# Fitting an antibody Fv to a MerR-type helix-turn-helix domain

The target's only tryptophan sits in a helix, next to an arginine, on a surface that mixes hydrophobic side chains with polar and charged ones. The target is a bacterial HTH merR-type domain-containing protein, and the binder is an antibody Fv. Every structure and every effect on binding described here came from computation, and none was measured.

Target sequence: MTTTPEAATITPSMARQHNLTPGQVAEMFNVNPKTVARWASTGVLPSIRTPGGHRRFREADVVALLNR

Starting design: VH: QVQLVQSGAEVKKPGASVKVSCKASGYTFTSNGIHWVRQAPGQGLEWMGTIYPSVGLTNYAQKFQGRVSMTRDTSTSTVYMELSSLRYEDTAVYYCARLVTRVTEGDEIRVRSYLGYWGQGTLVTVSS VL: QSVLTQPASVSGSPGQSITISCTGTSSNIGRYDSVSWYQQHPGKAPKLMIYEVSKRPSGVSSRFSGSKSGNTASLTISGLQAEDEADYYCFSYTRGLIGVFGGGTKLTVL

Numbering runs sequentially along each chain. Binder residues are marked VH or VL, and unmarked residues belong to the target.

In the starting model, the VH CDR-H2 loop lay against the helix carrying Gln24, Glu27 and Met28. CDR-H3 covered Phe29, Val31 and Trp39 and reached Arg38, while VL met the C-terminal end at Leu66 and Asn67. This design was the first lead, and each candidate was built on the current lead and compared with it.

## VL Leu97Gln

When introduced into this binder, VL Leu97Gln had no appreciable effect on predicted binding. The CDR-L3 leucine had packed against Leu66 and hydrogen-bonded to Asn67 through its backbone. Glutamine preserved this, packed against Asn67 too, and added a hydrogen bond to the Leu66 backbone. VH Thr101 meanwhile lost its packing with Phe29, which may have offset the addition. The starting design remained the lead.

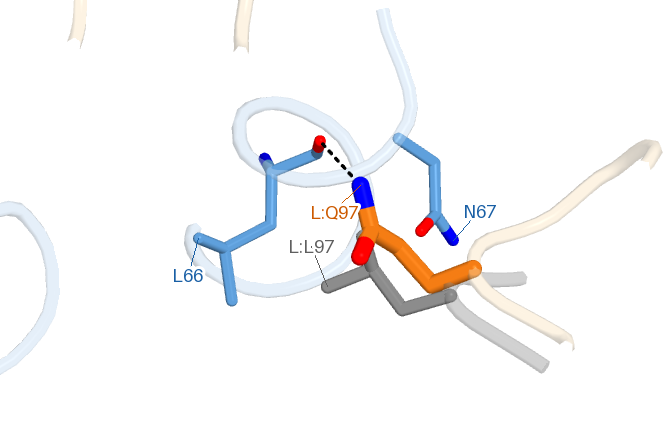
VL Leu97Gln beside Leu66 and Asn67, with the old side chain gray, the new one orange and target residues blue, as in all the close-ups. Throughout, dashed lines are the polar contacts of just the one model drawn; some don't hold up in repeat predictions, and the text doesn't count them.

## VH Ser54Asn

Introducing VH Ser54Asn gave an improvement in predicted binding. The CDR-H2 serine had simply rested against Glu27, whereas asparagine hydrogen-bonded to Glu27 and to the Gln24 backbone. Its longer amide side chain probably reached partners that the hydroxyl could not. Elsewhere, packing against Leu66 passed from VL Leu97 to VH Tyr52. This candidate became the current lead.

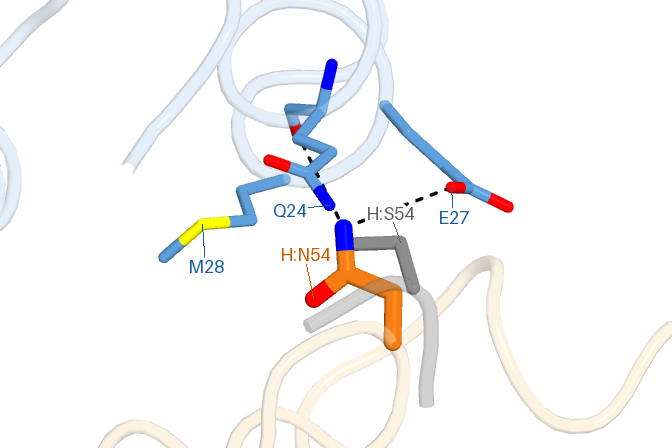
VH Ser54Asn with Gln24, Glu27 and Met28 of the target.

## VH Asn54Arg + VL Tyr32Arg + VL Gly96Leu

The computed consequence of VH Asn54Arg + VL Tyr32Arg + VL Gly96Leu was a loss of binding strength. The candidate could not be placed reliably on the target, so only the old contacts were informative. The hydrogen-bonding VH Asn54 was gone, and VL Tyr32, which had packed against Arg68, now carried a like charge that might repel it. Leucine also added bulk where VL Gly96 had skimmed Asn67. None of these could be singled out, and the lead stood.

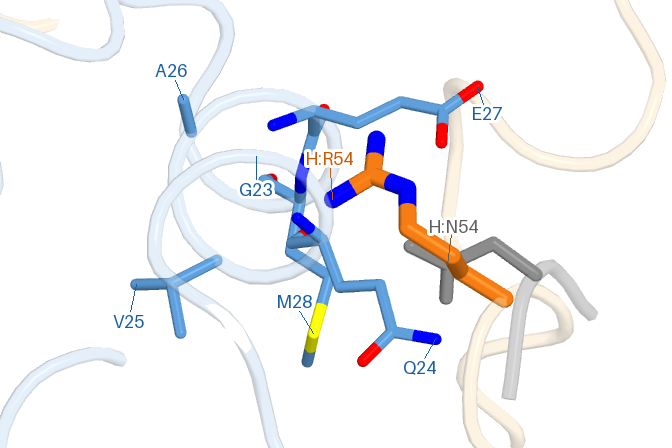
VH Asn54Arg, with the variant laid onto the earlier design's pose, beside target residues Gly23 through Met28.

## VH Val55Pro + VH Val103Leu + VL Thr94Asp

In this binder, VH Val55Pro + VH Val103Leu + VL Thr94Asp severely impaired predicted binding. Again no trustworthy complex emerged. VH Val55 had packed against Leu20 and Gln24, and VH Val103 against Phe29, Val31 and Trp39, while VL Thr94 had no stable contact. Proline may have distorted CDR-H2, or leucine may have crowded the aromatic patch. The changes were dropped.

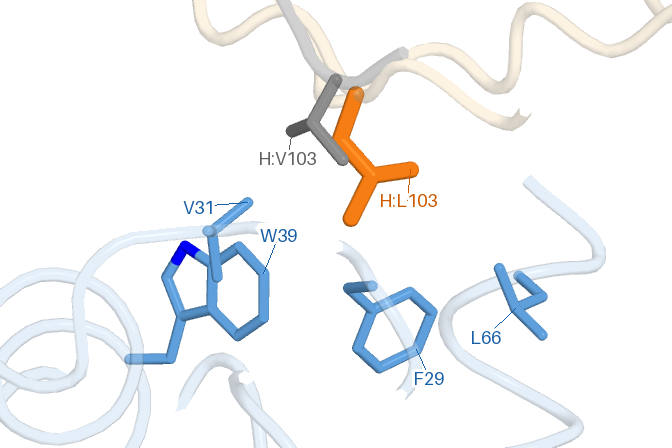
VH Val103Leu among Phe29, Val31, Trp39 and Leu66 of the target.

## VH Tyr52Phe + VH Thr101Val + VL Leu97Gln

With VH Tyr52Phe + VH Thr101Val + VL Leu97Gln came a rise in predicted binding strength. Direct contacts hardly moved: VH Phe52 still packed against Met28 and Leu66, VH Val101 against Phe29, and VL Gln97 only grazed Asn67, as leucine had in the lead. However, VL Tyr93 now packed against Leu66 and Asn67 and hydrogen-bonded to the Leu66 backbone.

Both VH changes removed a hydroxyl beside hydrophobic target residues, plausibly making burial cheaper, though neither was tested alone. All three changes were carried forward in the new lead.

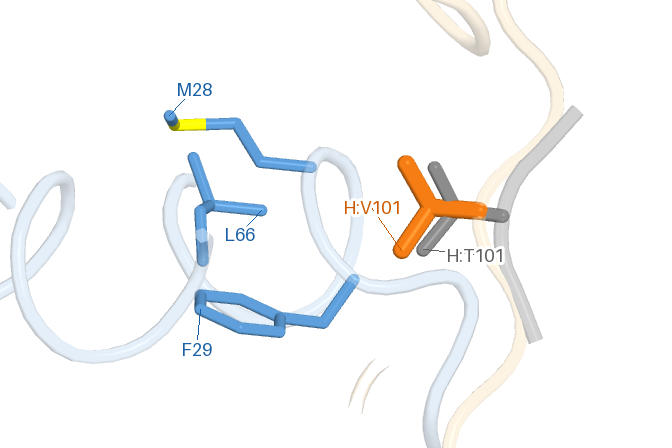
VH Thr101Val with Met28, Phe29 and Leu66 of the target.

## VH Asn59His + VH Ile109Glu + VL Gln97His

For VH Asn59His + VH Ile109Glu + VL Gln97His, the modelled result was weaker binding. The histidines behaved like their predecessors, VH His59 against Val63 and VL His97 just reaching Asn67. VH Ile109 had packed against Trp39 and Val44, but glutamate merely brushed Val44 and Arg68, and a carboxylate probably suited that hydrophobic patch poorly.

VH Glu108 gained a salt bridge to Arg38. Against that, VH Asn54 lost its hydrogen bond to Glu27, VH Leu57 left Met28, and VH Val103 left Phe29. The lead was retained.

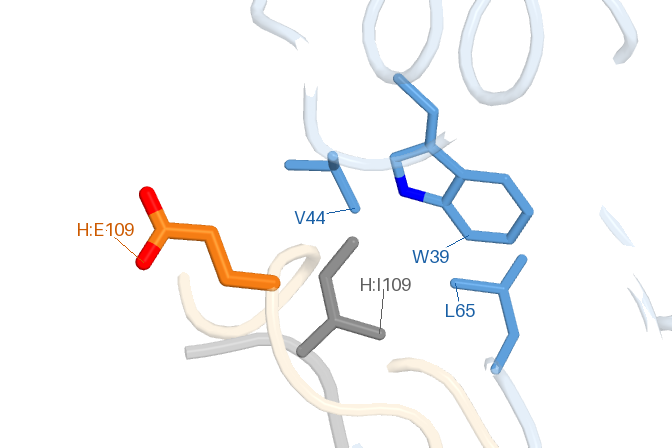
VH Ile109Glu with Trp39, Val44 and Leu65 of the target.

## VH Ser113Gln

Placed in the current lead, VH Ser113Gln left predicted binding about the same. This CDR-H3 serine had made no lasting contact, and glutamine reached far enough to hydrogen-bond to the Leu66 backbone. VL Tyr93 lost its own bond to that backbone, along with its packing against Leu66 and Asn67. It looked like an exchange of partners, and the change was not kept.

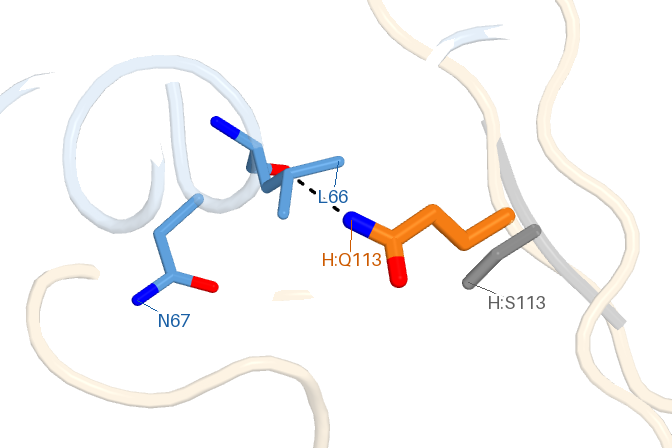
VH Ser113Gln near Leu66 and Asn67 of the target.

## VH Thr30Lys + VH Phe52Leu + VH Leu57Gln

Introducing VH Thr30Lys + VH Phe52Leu + VH Leu57Gln brought a steep decline in predicted binding. The model found no dependable way to seat this candidate. In the lead, VH Thr30 of CDR-H1 hydrogen-bonded to Glu27, VH Phe52 lay against Met28 and Leu66, and VH Leu57 against Met28, Glu59 and Val63. Shrinking one neighbour of Met28 while making another polar may have undermined the packing there. The lead was unchanged.

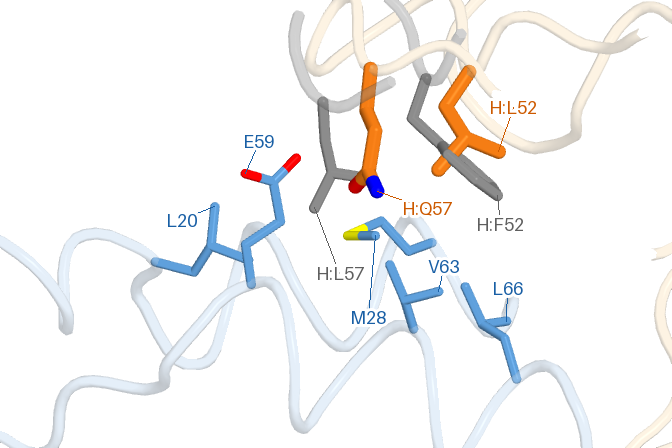
VH Leu57Gln and VH Phe52Leu with Leu20, Met28, Glu59, Val63 and Leu66 of the target.

## VH Thr30Tyr + VH Phe52Val + VL Gln97His

The predicted effect of VH Thr30Tyr + VH Phe52Val + VL Gln97His on complex formation was a large loss. VH Tyr30 made only glancing contact with Glu27, without the threonine's hydrogen bond. VH Val52, apparently too short to replace the ring, scarcely reached Met28 and no longer packed against Leu66.

VL His97 did pack against Leu66, and its backbone bonded to Asn67, as did that of VH Val101 to Asn30. But VH Leu57 left Val63, and VL Tyr93 and VL Ile98 lost contacts with Asn67. The candidate was set aside.

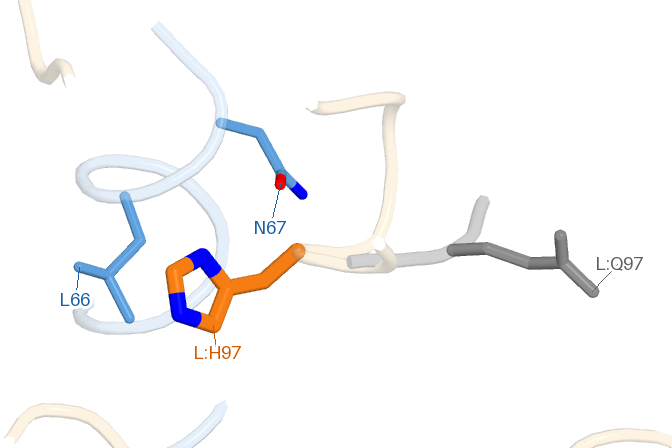
VL Gln97His beside Leu66 and Asn67, with the old binder laid onto the new pose.

## VH Asn54Phe + VH Asn59Thr + VL Tyr32Ala

When put into this binder, VH Asn54Phe + VH Asn59Thr + VL Tyr32Ala impaired predicted binding. VH Phe54 packed against Gln24 and Glu27, but its ring could not supply the amide's hydrogen bonds. VH Thr59 had a looser hold on Val63, and VL Ala32 gave up the tyrosine's packing with Arg68. VH Thr30 also lost its bond to Glu27, and VL Tyr93 came away from Leu66. With losses so widespread, no single cause stood out, and the lead stayed.

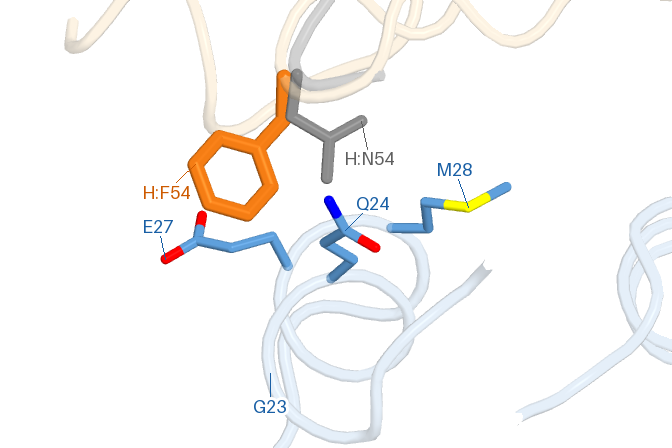
VH Asn54Phe with Gly23, Gln24, Glu27 and Met28 of the target.

## VH Glu105Asp + VL Gly96Tyr + VL Gln97Leu

Making VH Glu105Asp + VL Gly96Tyr + VL Gln97Leu produced a sharp fall in predicted binding. VH Glu105 had formed a salt bridge with Arg38 and a hydrogen bond with Trp39. Aspartate, with the same charge but a methylene shorter, held no stable contact, which suggested that reach mattered here.

In CDR-L3, VL Tyr96 found no regular partner and VL Leu97 packed against Val63. VL Tyr93 lost Leu66, and VL Ile98 its backbone bond to Asn67, so the VL changes may have shared the blame. None was adopted.

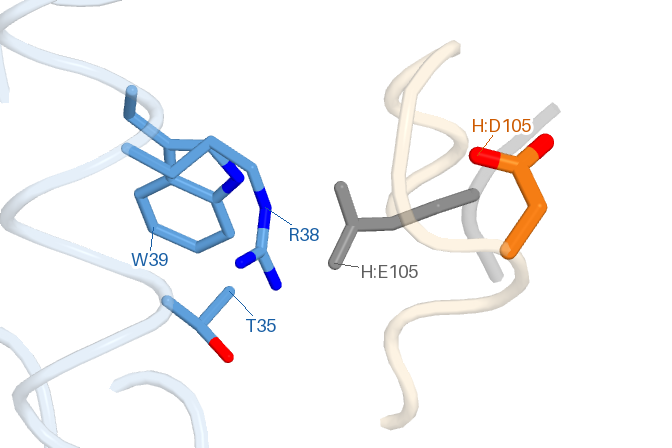
VH Glu105Asp with Thr35, Arg38 and Trp39 of the target.

## VH Ser31Asn + VH Asn54His + VH Val103Trp

The consequence of VH Ser31Asn + VH Asn54His + VH Val103Trp was much weaker computed binding. The candidate's position on the target was too uncertain to read contacts from. VH Ser31 had only skirted Glu27, but the other changes replaced the VH Asn54 amide and put an indole where valine had fitted among Phe29, Val31 and Trp39. Crowding was plausible, as with leucine at that position, although neither was isolated. The lead held.

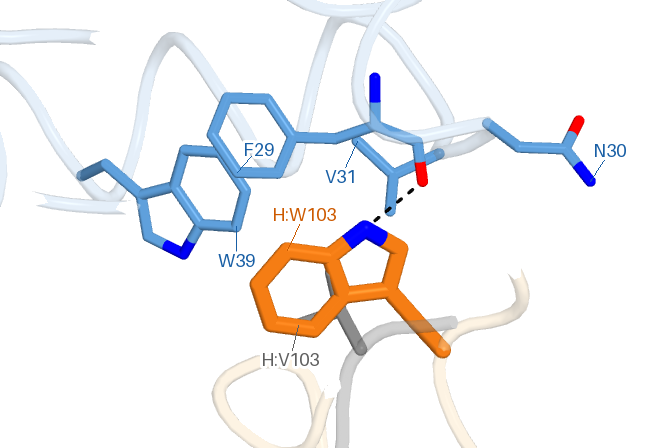
VH Val103Trp with Phe29, Asn30, Val31 and Trp39 of the target.

## VH Tyr114Trp

Introduced on its own, VH Tyr114Trp made essentially no difference to predicted binding. Neither aromatic side chain kept up a contact with the target from this CDR-H3 position, so the larger ring presumably had little to offer or disturb. The lead kept its tyrosine.

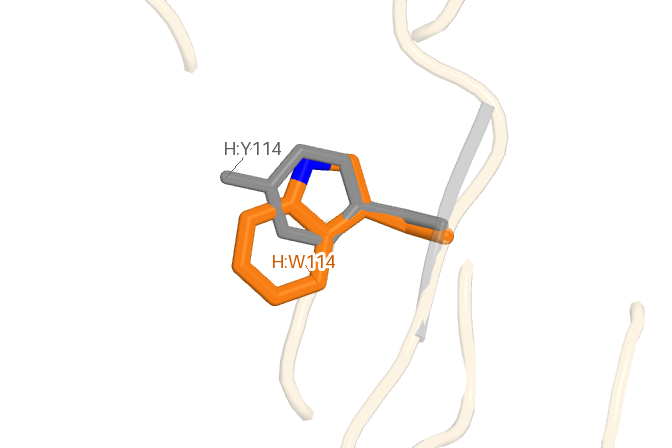
VH Tyr114Trp, with no target residue close enough to be drawn.

## VH Val101Thr + VH Val111Ala + VL Tyr93Phe

Introducing VH Val101Thr + VH Val111Ala + VL Tyr93Phe led to a decline in predicted binding. VH Thr101 only brushed Met28, Phe29 and Asn30, where valine had packed against Phe29. VH Ala111, though smaller, kept Phe29 and picked up Leu66.

Lacking the hydroxyl, VL Phe93 made no hydrogen bond to the Leu66 backbone and retained just a faint contact with Asn67. VL Gln97 gained packing with Leu66, while VL Ile98 lost its backbone bond to Asn67. The result fitted a preference for valine beside Phe29 without establishing it, and the lead remained.

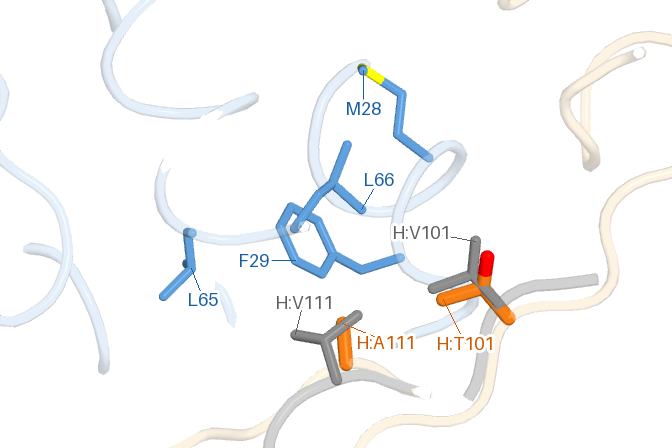
VH Val111Ala and VH Val101Thr with Met28, Phe29, Leu65 and Leu66 of the target.

## VH Asn54Ser

For the reversion VH Asn54Ser, the predicted result was a large loss of binding strength. Serine still packed against Glu27, but the hydrogen bonds to Glu27 and the Gln24 backbone disappeared. Nothing else was changed, so the asparagine's modelled advantage had now appeared in two different backgrounds. The lead kept it.

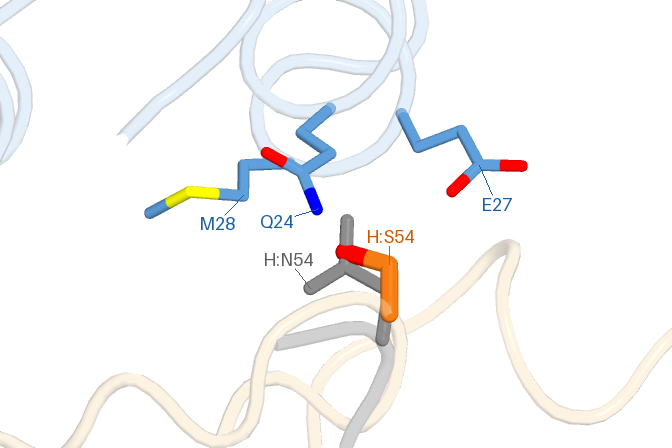
VH Asn54Ser with Gln24, Glu27 and Met28 of the target.

## VH Ser113Gln + VH Tyr114Trp + VL Ile98Lys

When introduced together, VH Ser113Gln + VH Tyr114Trp + VL Ile98Lys improved predicted binding. VH Gln113 again bonded to the Leu66 backbone as VL Tyr93 let go of Leu66, and VH Trp114 again had no stable contact. VL Lys98 had none either, giving up the isoleucine's backbone bond to Asn67. However, VL Tyr32 now hydrogen-bonded to Asn67, and VL Gln97 packed against Leu66 and Asn67. VH Leu57 lost its packing with Met28.

Each VH change had been neutral alone, and the lysine was never tested separately. The benefit may have come indirectly, through VL settling differently around Asn67. This candidate became the lead.

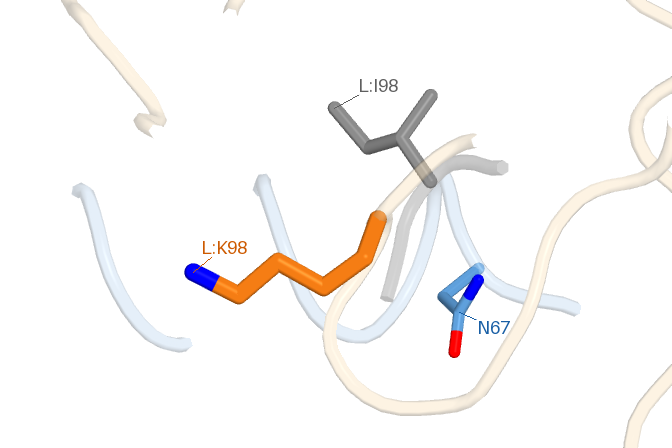
VL Ile98Lys near Asn67 of the target.

## The resulting design

That candidate was the best overall, with a confidently modelled interface and far better predicted binding than the start. It carried VH Tyr52Phe + VH Ser54Asn + VH Thr101Val + VH Ser113Gln + VH Tyr114Trp + VL Leu97Gln + VL Ile98Lys.

Final design: VH: QVQLVQSGAEVKKPGASVKVSCKASGYTFTSNGIHWVRQAPGQGLEWMGTIFPNVGLTNYAQKFQGRVSMTRDTSTSTVYMELSSLRYEDTAVYYCARLVVRVTEGDEIRVRQWLGYWGQGTLVTVSS VL: QSVLTQPASVSGSPGQSITISCTGTSSNIGRYDSVSWYQQHPGKAPKLMIYEVSKRPSGVSSRFSGSKSGNTASLTISGLQAEDEADYYCFSYTRGQKGVFGGGTKLTVL

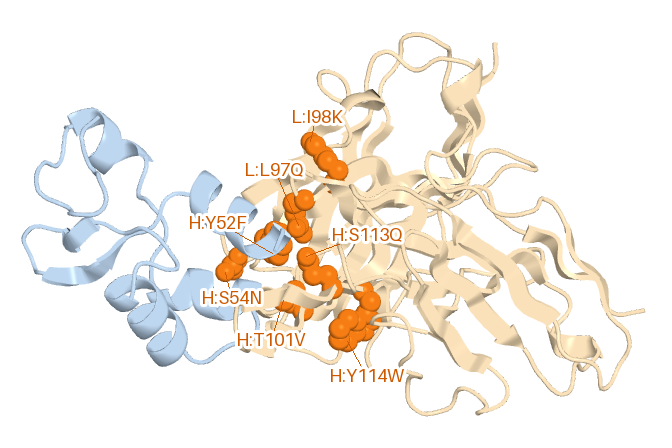
The whole final complex, with the target pale blue, the binder pale orange and the side chains that differ from the start as orange spheres.

## What this target wants from a binder

The predictions most clearly favored asparagine at VH 54, hydrogen-bonding to Glu27 and the Gln24 backbone. The other preferences rested on combined changes and modelled contacts, and were less certain.

Across the hydrophobic surface, the models favored nonpolar side chains of matching size. VH Phe52 spanned Met28 and Leu66, VH Val101 and VH Val111 covered Phe29, VH Val103 fitted among Phe29, Val31 and Trp39, and VH Ile109 lay against Trp39 and Val44. VH Val55 and VH Leu57 extended the packing to Leu20 and Val63, respectively.

At the edges, they favored polar groups with sufficient reach: VH Thr30 for Glu27, VH Glu105 for Arg38 and Trp39, and VH Gln113 for the Leu66 backbone. Asn67 was held by VL Tyr32, VL Gln97 and the backbones of VL Thr94 and VL Gly96.

The predictions argued against replacing VH Asn54, shrinking VH Phe52, enlarging VH Val103 or VL Gly96, shortening VH Glu105, and putting an acid at VH 109. An added hydrogen bond was not enough by itself to improve predicted binding when contacts elsewhere were given up.